# A nanobody interface with an archaeal nucleotidyl transferase domain

Target, an archaeal polymerase nucleotidyl transferase domain-containing protein: MRFSTVLLRIVQRKEEIFRNYREYGRRLKEAFREVLGDGGVRVIIFGSVVRGNYSPLSDLDVLVVSRRAGEVRYGETVERVEEKLGERLVGVEFHLVTPEVFEGWYRKFLDVYEEV

Starting nanobody, numbered sequentially along the chain: QVQLVESGGGSVQAGGSLRLSCAASGYISSISAVGWFRQAPGKEREGVAALFLRSGNTYYADSVKGRFTVSLDNAKNTVYLQMNSLKPEDTALYYCAALLGSTYYSSDPSNPIYWGQGTQVTVSA

Folding the sequences together gives this model.
């Protein structure tokens, strides 16, 4: 596989996700609810994609607020979410946090965001 | 465990500059974000600036945008806050903070926030 072909696929995947971030947000909310066993999961999208000033180097910032965030491992959780979605989430940065961390850290900085 | 030690606070005239430093030590491989918060007397602690390590994204409070810059020196495990064009309203106790994130390989509790002791910044008119 040529290196340039791999890079093109990555850019195209990121653009698809970024252009459709609300749809991905809804799918992610349902997947995280199932994987975490928490019907109270909140999903909030923020950062350059929501501000409309992203580049190919950007990530989609996805905040996942759950009381179960302190009970799970990030990598295993993301893998299970990807299995539920049937696809890899290239260019997505998950912020998997408890409500306490959301209120104590993220709420102090969020300016432009969209809750799904 | 993560230990955070701030330095660089002090007194300065309005319009001046200061650079705060925050040296991190201990189990720092799980840090997902670093940031600066401040608290003036009788007010709630507020976020000033944050740097998310995976993305490199920075975030600033509206009141400091264009005047303050957060940065990281990975070689020294030190976070900086460059504060320019200081105003009396910037007077506060400044705290460095580190957010740990869950990682695929980490056994640490997800998302604890570690705080430094604080360093005082006083801006006189």
């Amino acid at each position: 596989m040529r290196f340039s072909t791999v890079l093109l696929r990555i850019v195209q995947r990121k653009e698809e996700i970024f252009r459709n971030y609300r749809e991905y947000g809804r799918r992610l909310k349902e997947a995280f609810r199932e994987v975490l066993g928490d019907g109270g999961v909140r999903v909030i999208i923020f950062g350059s994609v929501v501000r409309g000033n992203y580049s190919p180097l950007s990530d989609l910032d996805v905040l996942v607020v759950s009381r179960r965030a302190g009970e799970v491992r990030y990598g295993e959780t993301v893998e299970r979410v990807e299995e539920k979605l049937g696809e890899r989430l290239v260019g997505v940065e998950f912020h998997l946090v408890t409500p306490e961390v959301f209120e104590g850290w993220y709420r102090k900085f969020l300016d432009v965001y969209e809750e799904v | 465990q993560v230990q955070l030690v701030e330095s660089g606070g002090g007194s300065v005239q309005a319009g001046g500059s200061l650079r705060l430093s925050c040296a991190a030590s201990g189990y720092i491989s799980s840090i997902s974000a670093v940031g600066w918060f401040r608290q003036a007397p009788g007010k709630e602690r507020e976020g000033v600036a944050a740097l998310f390590l995976r993305s490199g994204n920075t975030y600033y409070a509206d009141s400091v945008k264009g005047r303050f810059t957060v940065s990281l020196d990975n070689a020294k495990n030190t976070v900086y806050l460059q504060m320019n064009s200081l105003k009396p309203e910037d007077t506060a106790l400044y705290y460095c903070a580190a957010l740990l994130g869950s990682t695929y390989y980490s056994s640490d509790p997800s998302n604890p926030i570690y705080w430094g002791q604080g360093t005082q910044v006083t801006v006189s008119a």

All structures and binding effects described here were computed, and none was measured.

## The CDR loops and the target's aromatic residues

The first step was V34->A/F52->T/Y59->N. In CDR1, V34 grazed target W105. In CDR2, F52 lay against target H95 and Y106, while Y59 covered target F46 and G47 and hydrogen-bonded to D61. Predicted binding was far weaker, with no reliable placement of the binder. Losing the aromatic rings was a plausible cause, though the swaps could not be separated.

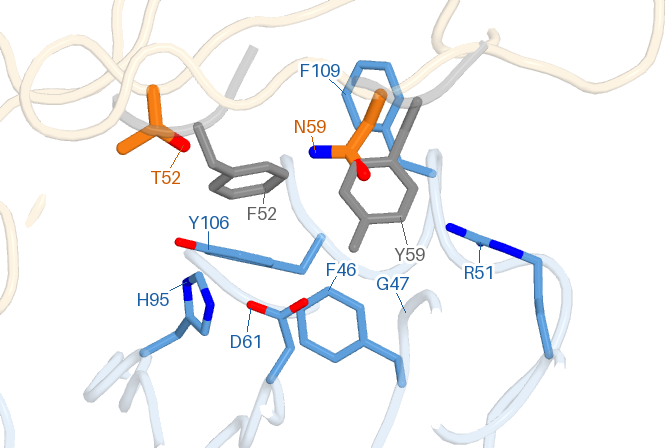
Y59->N and F52->T near target F46, G47, D61, H95 and Y106, with old side chains gray, new ones orange and target residues blue. Here and below, any dashes link polar atoms that lie close in one sampled model; the text counts only contacts that most of the models share.

Next came S102->G/S107->R/I113->Y, all in CDR3. S102 skimmed target A69, V72 and Y74, S107 had no lasting partner, and I113 rested on target G104 and W105. This was a much poorer predicted binder, with no dependable pose. Tyrosine may have crowded the target helix, but any of the swaps could have been responsible.

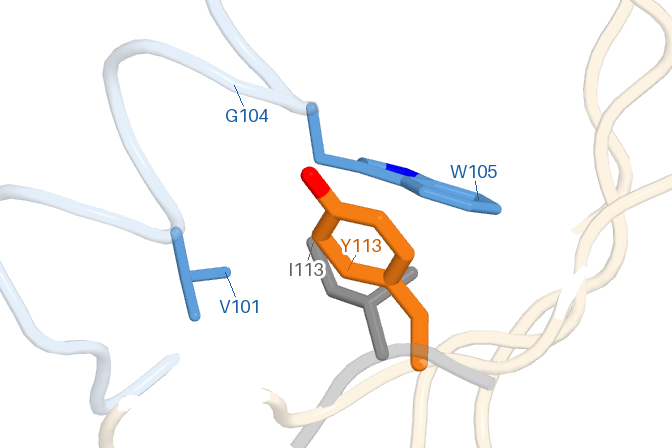
I113->Y beside target V101, G104 and W105.

S110->K changed a CDR3 serine that only brushed target G70. Predicted binding was essentially unchanged, and the starting design remained the parent sequence. The lysine found no steady partner, suggesting that this position lay outside the working interface.

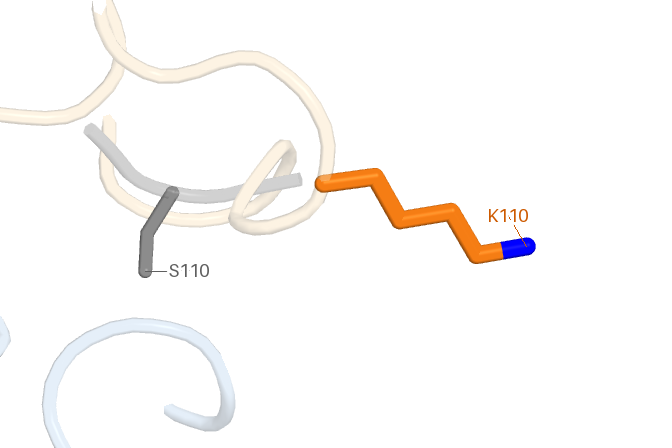
S110->K, with the old binder overlaid on the new pose and no target residue near enough to draw.

T103->G removed a CDR3 side chain in light contact with target R73, Y74 and G75. The result was a better predicted binder and became the parent sequence. G103 made backbone-to-backbone hydrogen bonds with target A69 and V72, perhaps because glycine let the loop approach more closely. Binder Y105 also settled against target G70, and binder N57 moved its hydrogen bond from target D61 to E93.

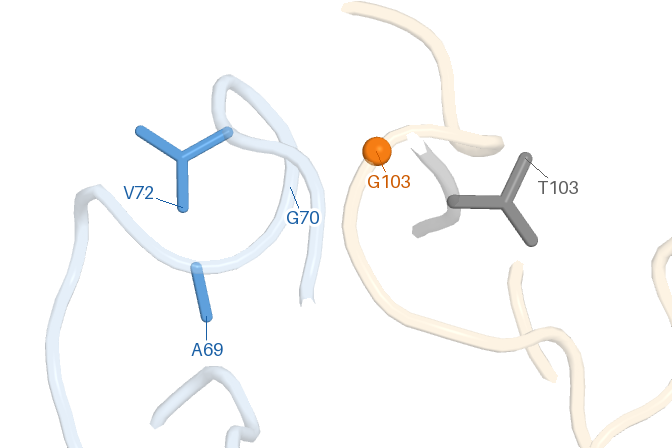
T103->G near target A69, G70 and V72, with the old binder overlaid on the new pose.

In A50->T/A97->Y/I113->W, the original CDR2 alanine touched target F109, while A97 and I113 in CDR3 both touched target W105. The combination was expected to hurt badly, and no trustworthy complex emerged. Every replacement was larger, so together they may have overfilled the space around these target rings.

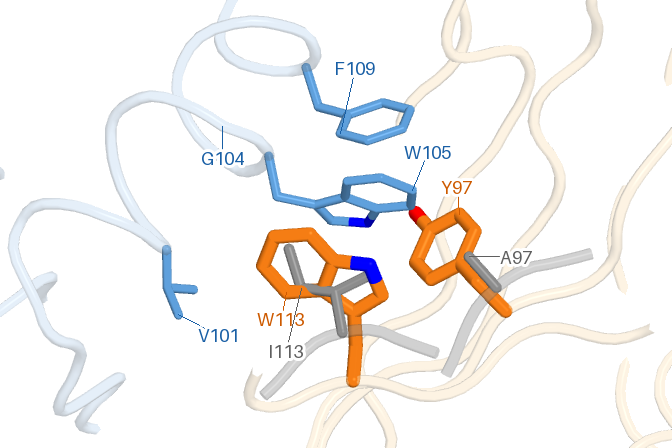
I113->W and A97->Y near target V101, G104, W105 and F109.

Y105->S took away a CDR3 ring that lay across target A69, G70, T98 and V101. Predicted binding was weaker. Serine kept no stable contact, probably because it could not reach the surface that tyrosine had covered.

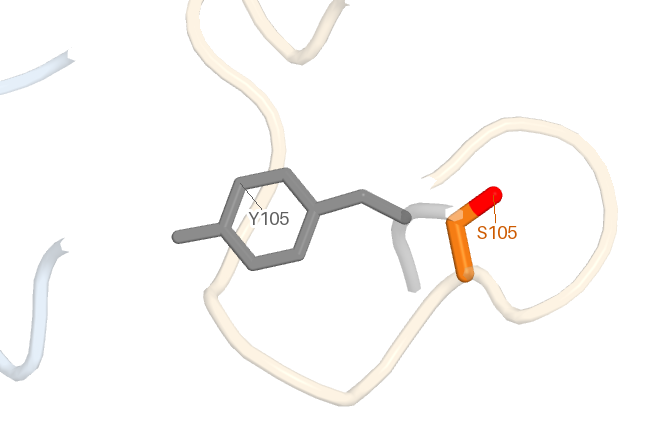
Y105->S, with the old binder overlaid on the new pose and no target residue close enough to show.

## The acidic patch and the edge of target W105

S55->P replaced a CDR2 serine that hydrogen-bonded to target E93. It gave a far poorer predicted binder that could not be placed with confidence. Proline lacks the hydroxyl and restricts the backbone, so it may have distorted the loop as well as removing the bond.

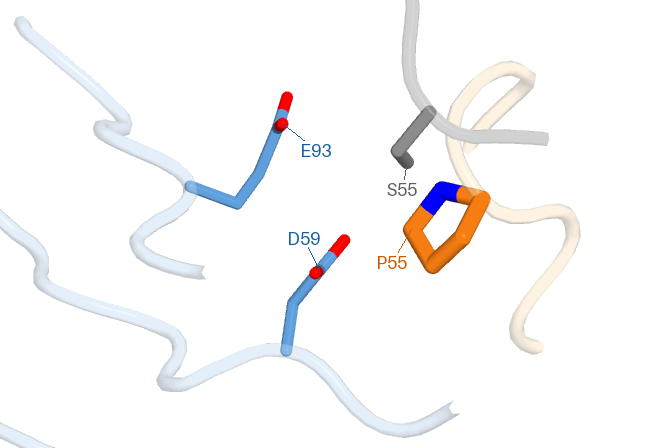
S55->P beside target D59 and E93.

The next step, S55->E, exchanged the same partner of target E93 for an acid. This was expected to hurt. The glutamate pressed against target D59, where like charges probably repelled, and binder G103 lost its backbone bond to target V72.

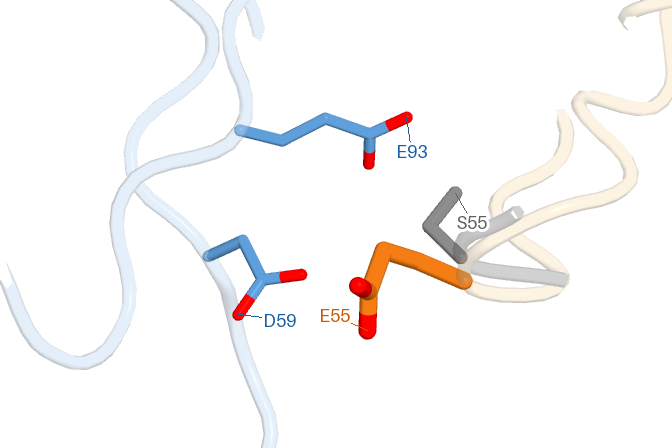
S55->E with target D59 and E93.

G35->E added a side chain in CDR1, where glycine had only just reached target W105. Predicted binding fell steeply, leaving no credible pose. A likely explanation was that a long, charged group had neither room nor a partner beside the tryptophan.

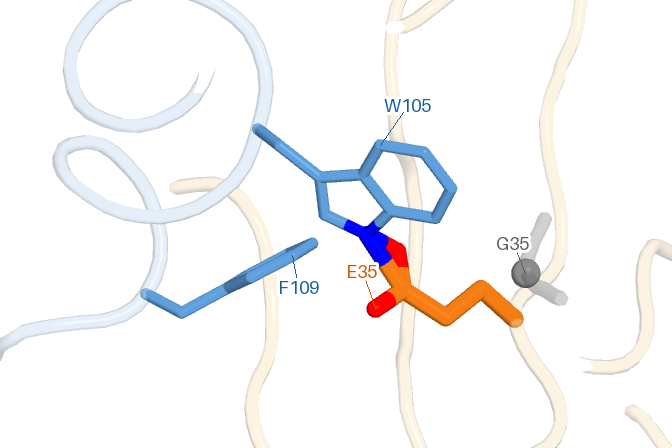
G35->E near target W105 and F109.

With S55->H, the binder serine bonded to target E93 gave way to a polar ring. Predicted binding was weaker. Histidine hydrogen-bonded to target D59 and lay against both D59 and E93, so the contacts offered no obvious explanation. The position may simply have preferred a small residue.

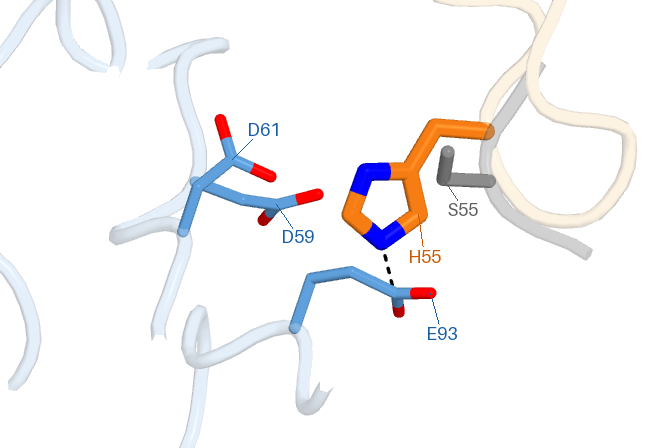
S55->H among target D59, D61 and E93.

## CDR3 and the target surface around V72

Y104->R replaced a binder tyrosine that hydrogen-bonded to target R73. The variant was a poorer predicted binder. Arginine only skirted target V72, R73 and G75, and binder S102, G103 and Y105 each lost a contact. A positive charge near target R73 may have unsettled the loop.

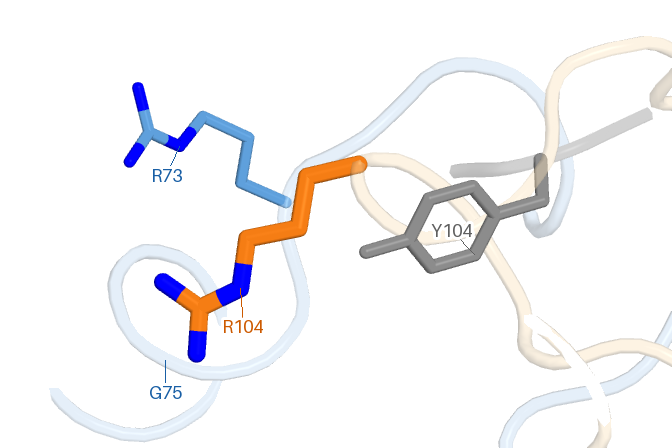
Y104->R near target R73 and G75, with the old binder overlaid on the new pose.

Y105->L put an aliphatic side chain in place of the binder ring spanning target A69, G70, T98 and V101. The swap was expected to hurt. Like serine, leucine held no lasting contact, suggesting that hydrophobicity alone could not replace tyrosine's shape and reach.

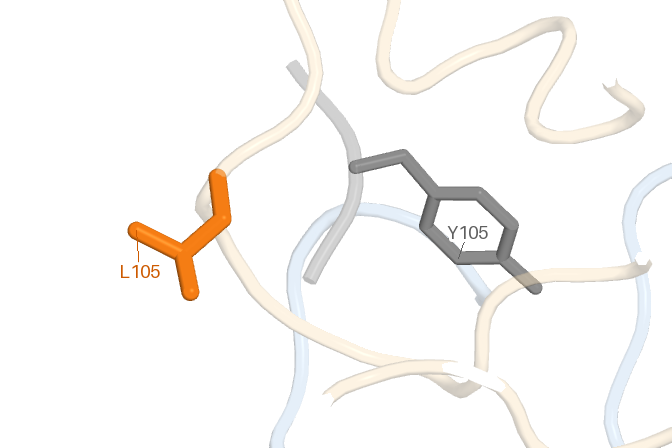
Y105->L, with the old binder overlaid on the new pose and no target residue within drawing range.

S102->I altered a binder serine that touched target L96 and hydrogen-bonded to the backbone of target Y74. Predicted binding was weaker. Isoleucine touched both residues but had no hydroxyl for the bond, and binder G103 lost its link to target V72. A small polar group seemed better suited to this exposed backbone.

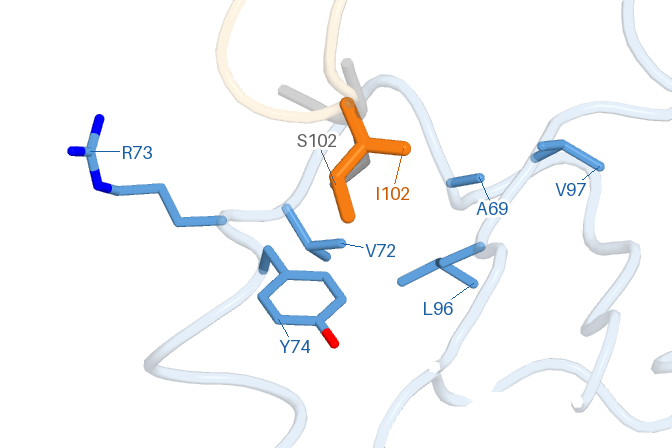
S102->I near target V72, Y74 and L96.

## CDR2 and the target surface around G47

S55->D put a short acid in place of the binder serine bonded to target E93. This was a poorer predicted binder. The aspartate sat near the like charge of target D61, and hydrogen bonds from binder N57 to target E93 and binder Y59 to target D61 disappeared. As with glutamate, repulsion from the acidic patch was a likely contributor.

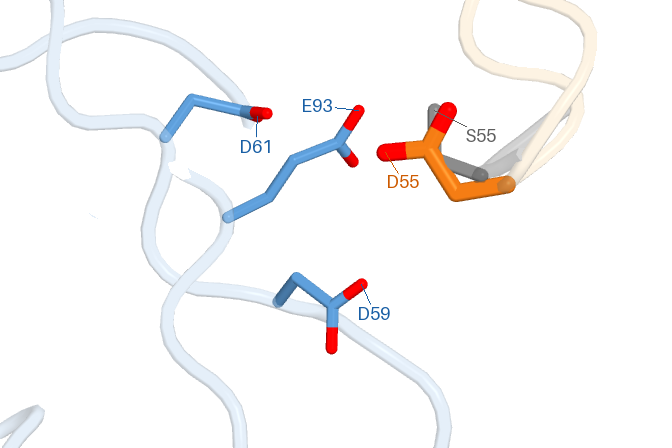
S55->D among target D59, D61 and E93, with the old binder overlaid on the new pose.

N57->L replaced the CDR2 asparagine that hydrogen-bonded to target E93. Predicted binding was stronger, and this became the parent sequence. Leucine nestled against target G47 and S48, the backbone of binder T58 bonded to target R51, and binder Y59 gained target R51 and F109 while leaving F46. The closer fit apparently outweighed the loss of the bonds from binder positions 55 and 57 to target E93.

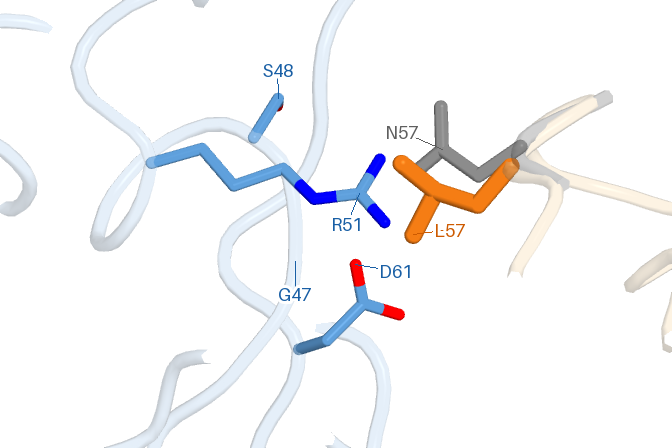
N57->L near target G47, S48, R51 and D61, with the old binder overlaid on the new pose.

Y59->A trimmed a binder tyrosine that now bonded to the backbone of target G47 and lay against R51, F109, L110 and D111. It was a much poorer predicted binder. Of those partners, alanine kept only F109. This single swap pointed to the tyrosine as an anchor and suggested that its loss had also mattered in the first step.

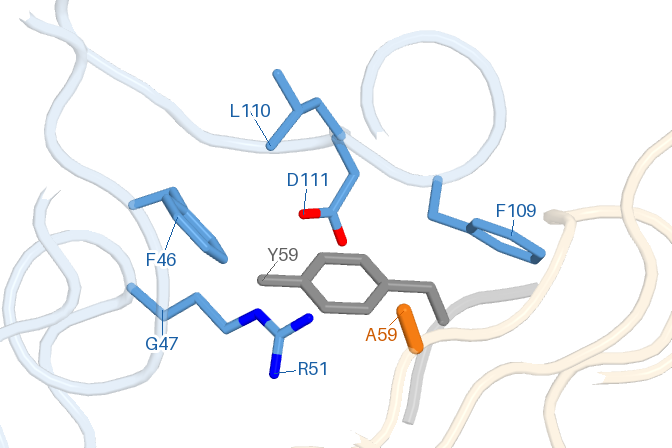
Y59->A with target G47, R51, F109, L110 and D111.

## Around target W105 and its flanks

G35->A/L57->M/G103->D touched all three CDRs. G35 had grazed target W105, L57 had rested on target G47 and S48, and G103 by now only brushed target Y74. Together the swaps were expected to hurt. Yet A35 met target W105 and F109, M57 added target R51, and D103 leaned on target Y74. These extra contacts did not explain the decline, and no single swap could be blamed.

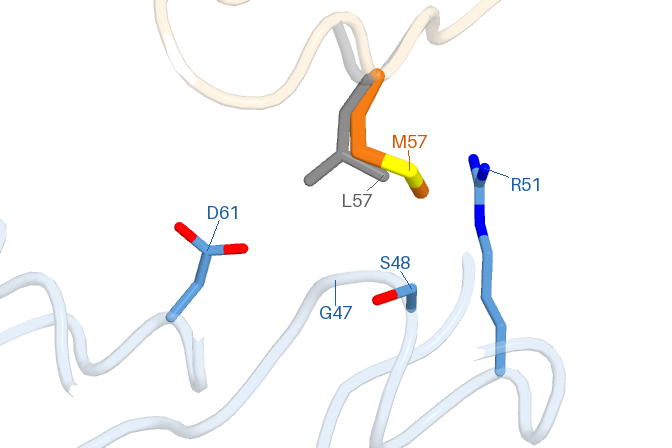
L57->M near target G47, S48, R51 and D61.

In A33->S/A97->T/G103->T, the binder's CDR1 and CDR3 alanines both lay against target W105, and its glycine was in slight contact with target Y74. This was a better predicted binder, and all three swaps were kept. S33 stayed against target W105, T97 hydrogen-bonded to it, and binder A50 and F52 gained contact with it too. The restored T103 still only grazed target Y74. A snugger, partly polar cradle for the tryptophan was a plausible reason, although no swap was isolated.

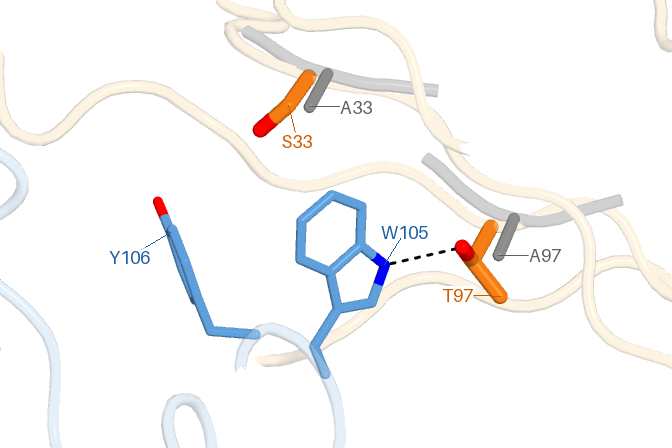
A33->S and A97->T beside target W105 and Y106.

## What the target wants

That last variant was the best overall, a far better predicted binder than the starting design, with a confidently modelled interface. Because binder position 103 had returned to threonine, its net changes were A33->S/N57->L/A97->T.

Final sequence: QVQLVESGGGSVQAGGSLRLSCAASGYISSISSVGWFRQAPGKEREGVAALFLRSGLTYYADSVKGRFTVSLDNAKNTVYLQMNSLKPEDTALYYCTALLGSTYYSSDPSNPIYWGQGTQVTVSA

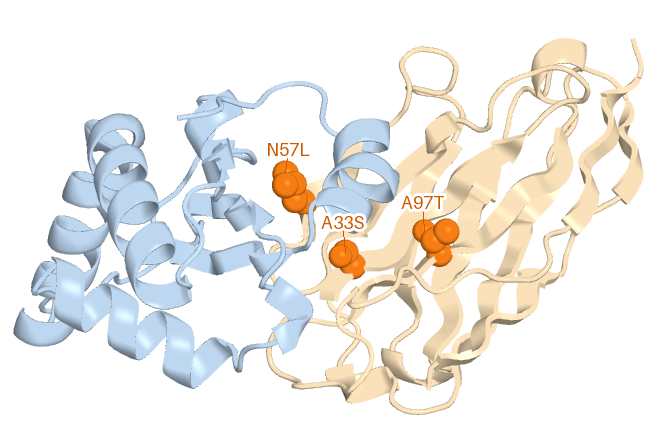
The final complex, with the target pale blue, the binder pale orange and side chains differing from the start as orange spheres.

The predictions favored a close enclosure of target W105, supplied by binder S33, F37, A50, F52, T97, L99 and I113. Small residues suited binder positions 33, 35, 50 and 97. Glutamate at 35 was strongly disfavored, as were combinations that put large aromatics at 97 or 113.

In CDR2, they favored tyrosine at 59 to span target G47, R51 and F109 through D111, with leucine at 57 against target G47. Serine at 55 did better than proline, histidine or either acid. The target's nearby acidic patch appeared to welcome positive charge, since binder R54 formed salt bridges with target D59 and E93 in the final model.

In CDR3, they favored a small hydrogen-bonding residue at 102 and tyrosines at 104 and 105. Glycine at 103 was predicted to help in the starting context but was absent from the best design, and position 110 tolerated lysine. Overall, the predictions favored keeping the anchoring rings, adding only modest bulk around target W105, and avoiding acids opposite target D59, D61 and E93.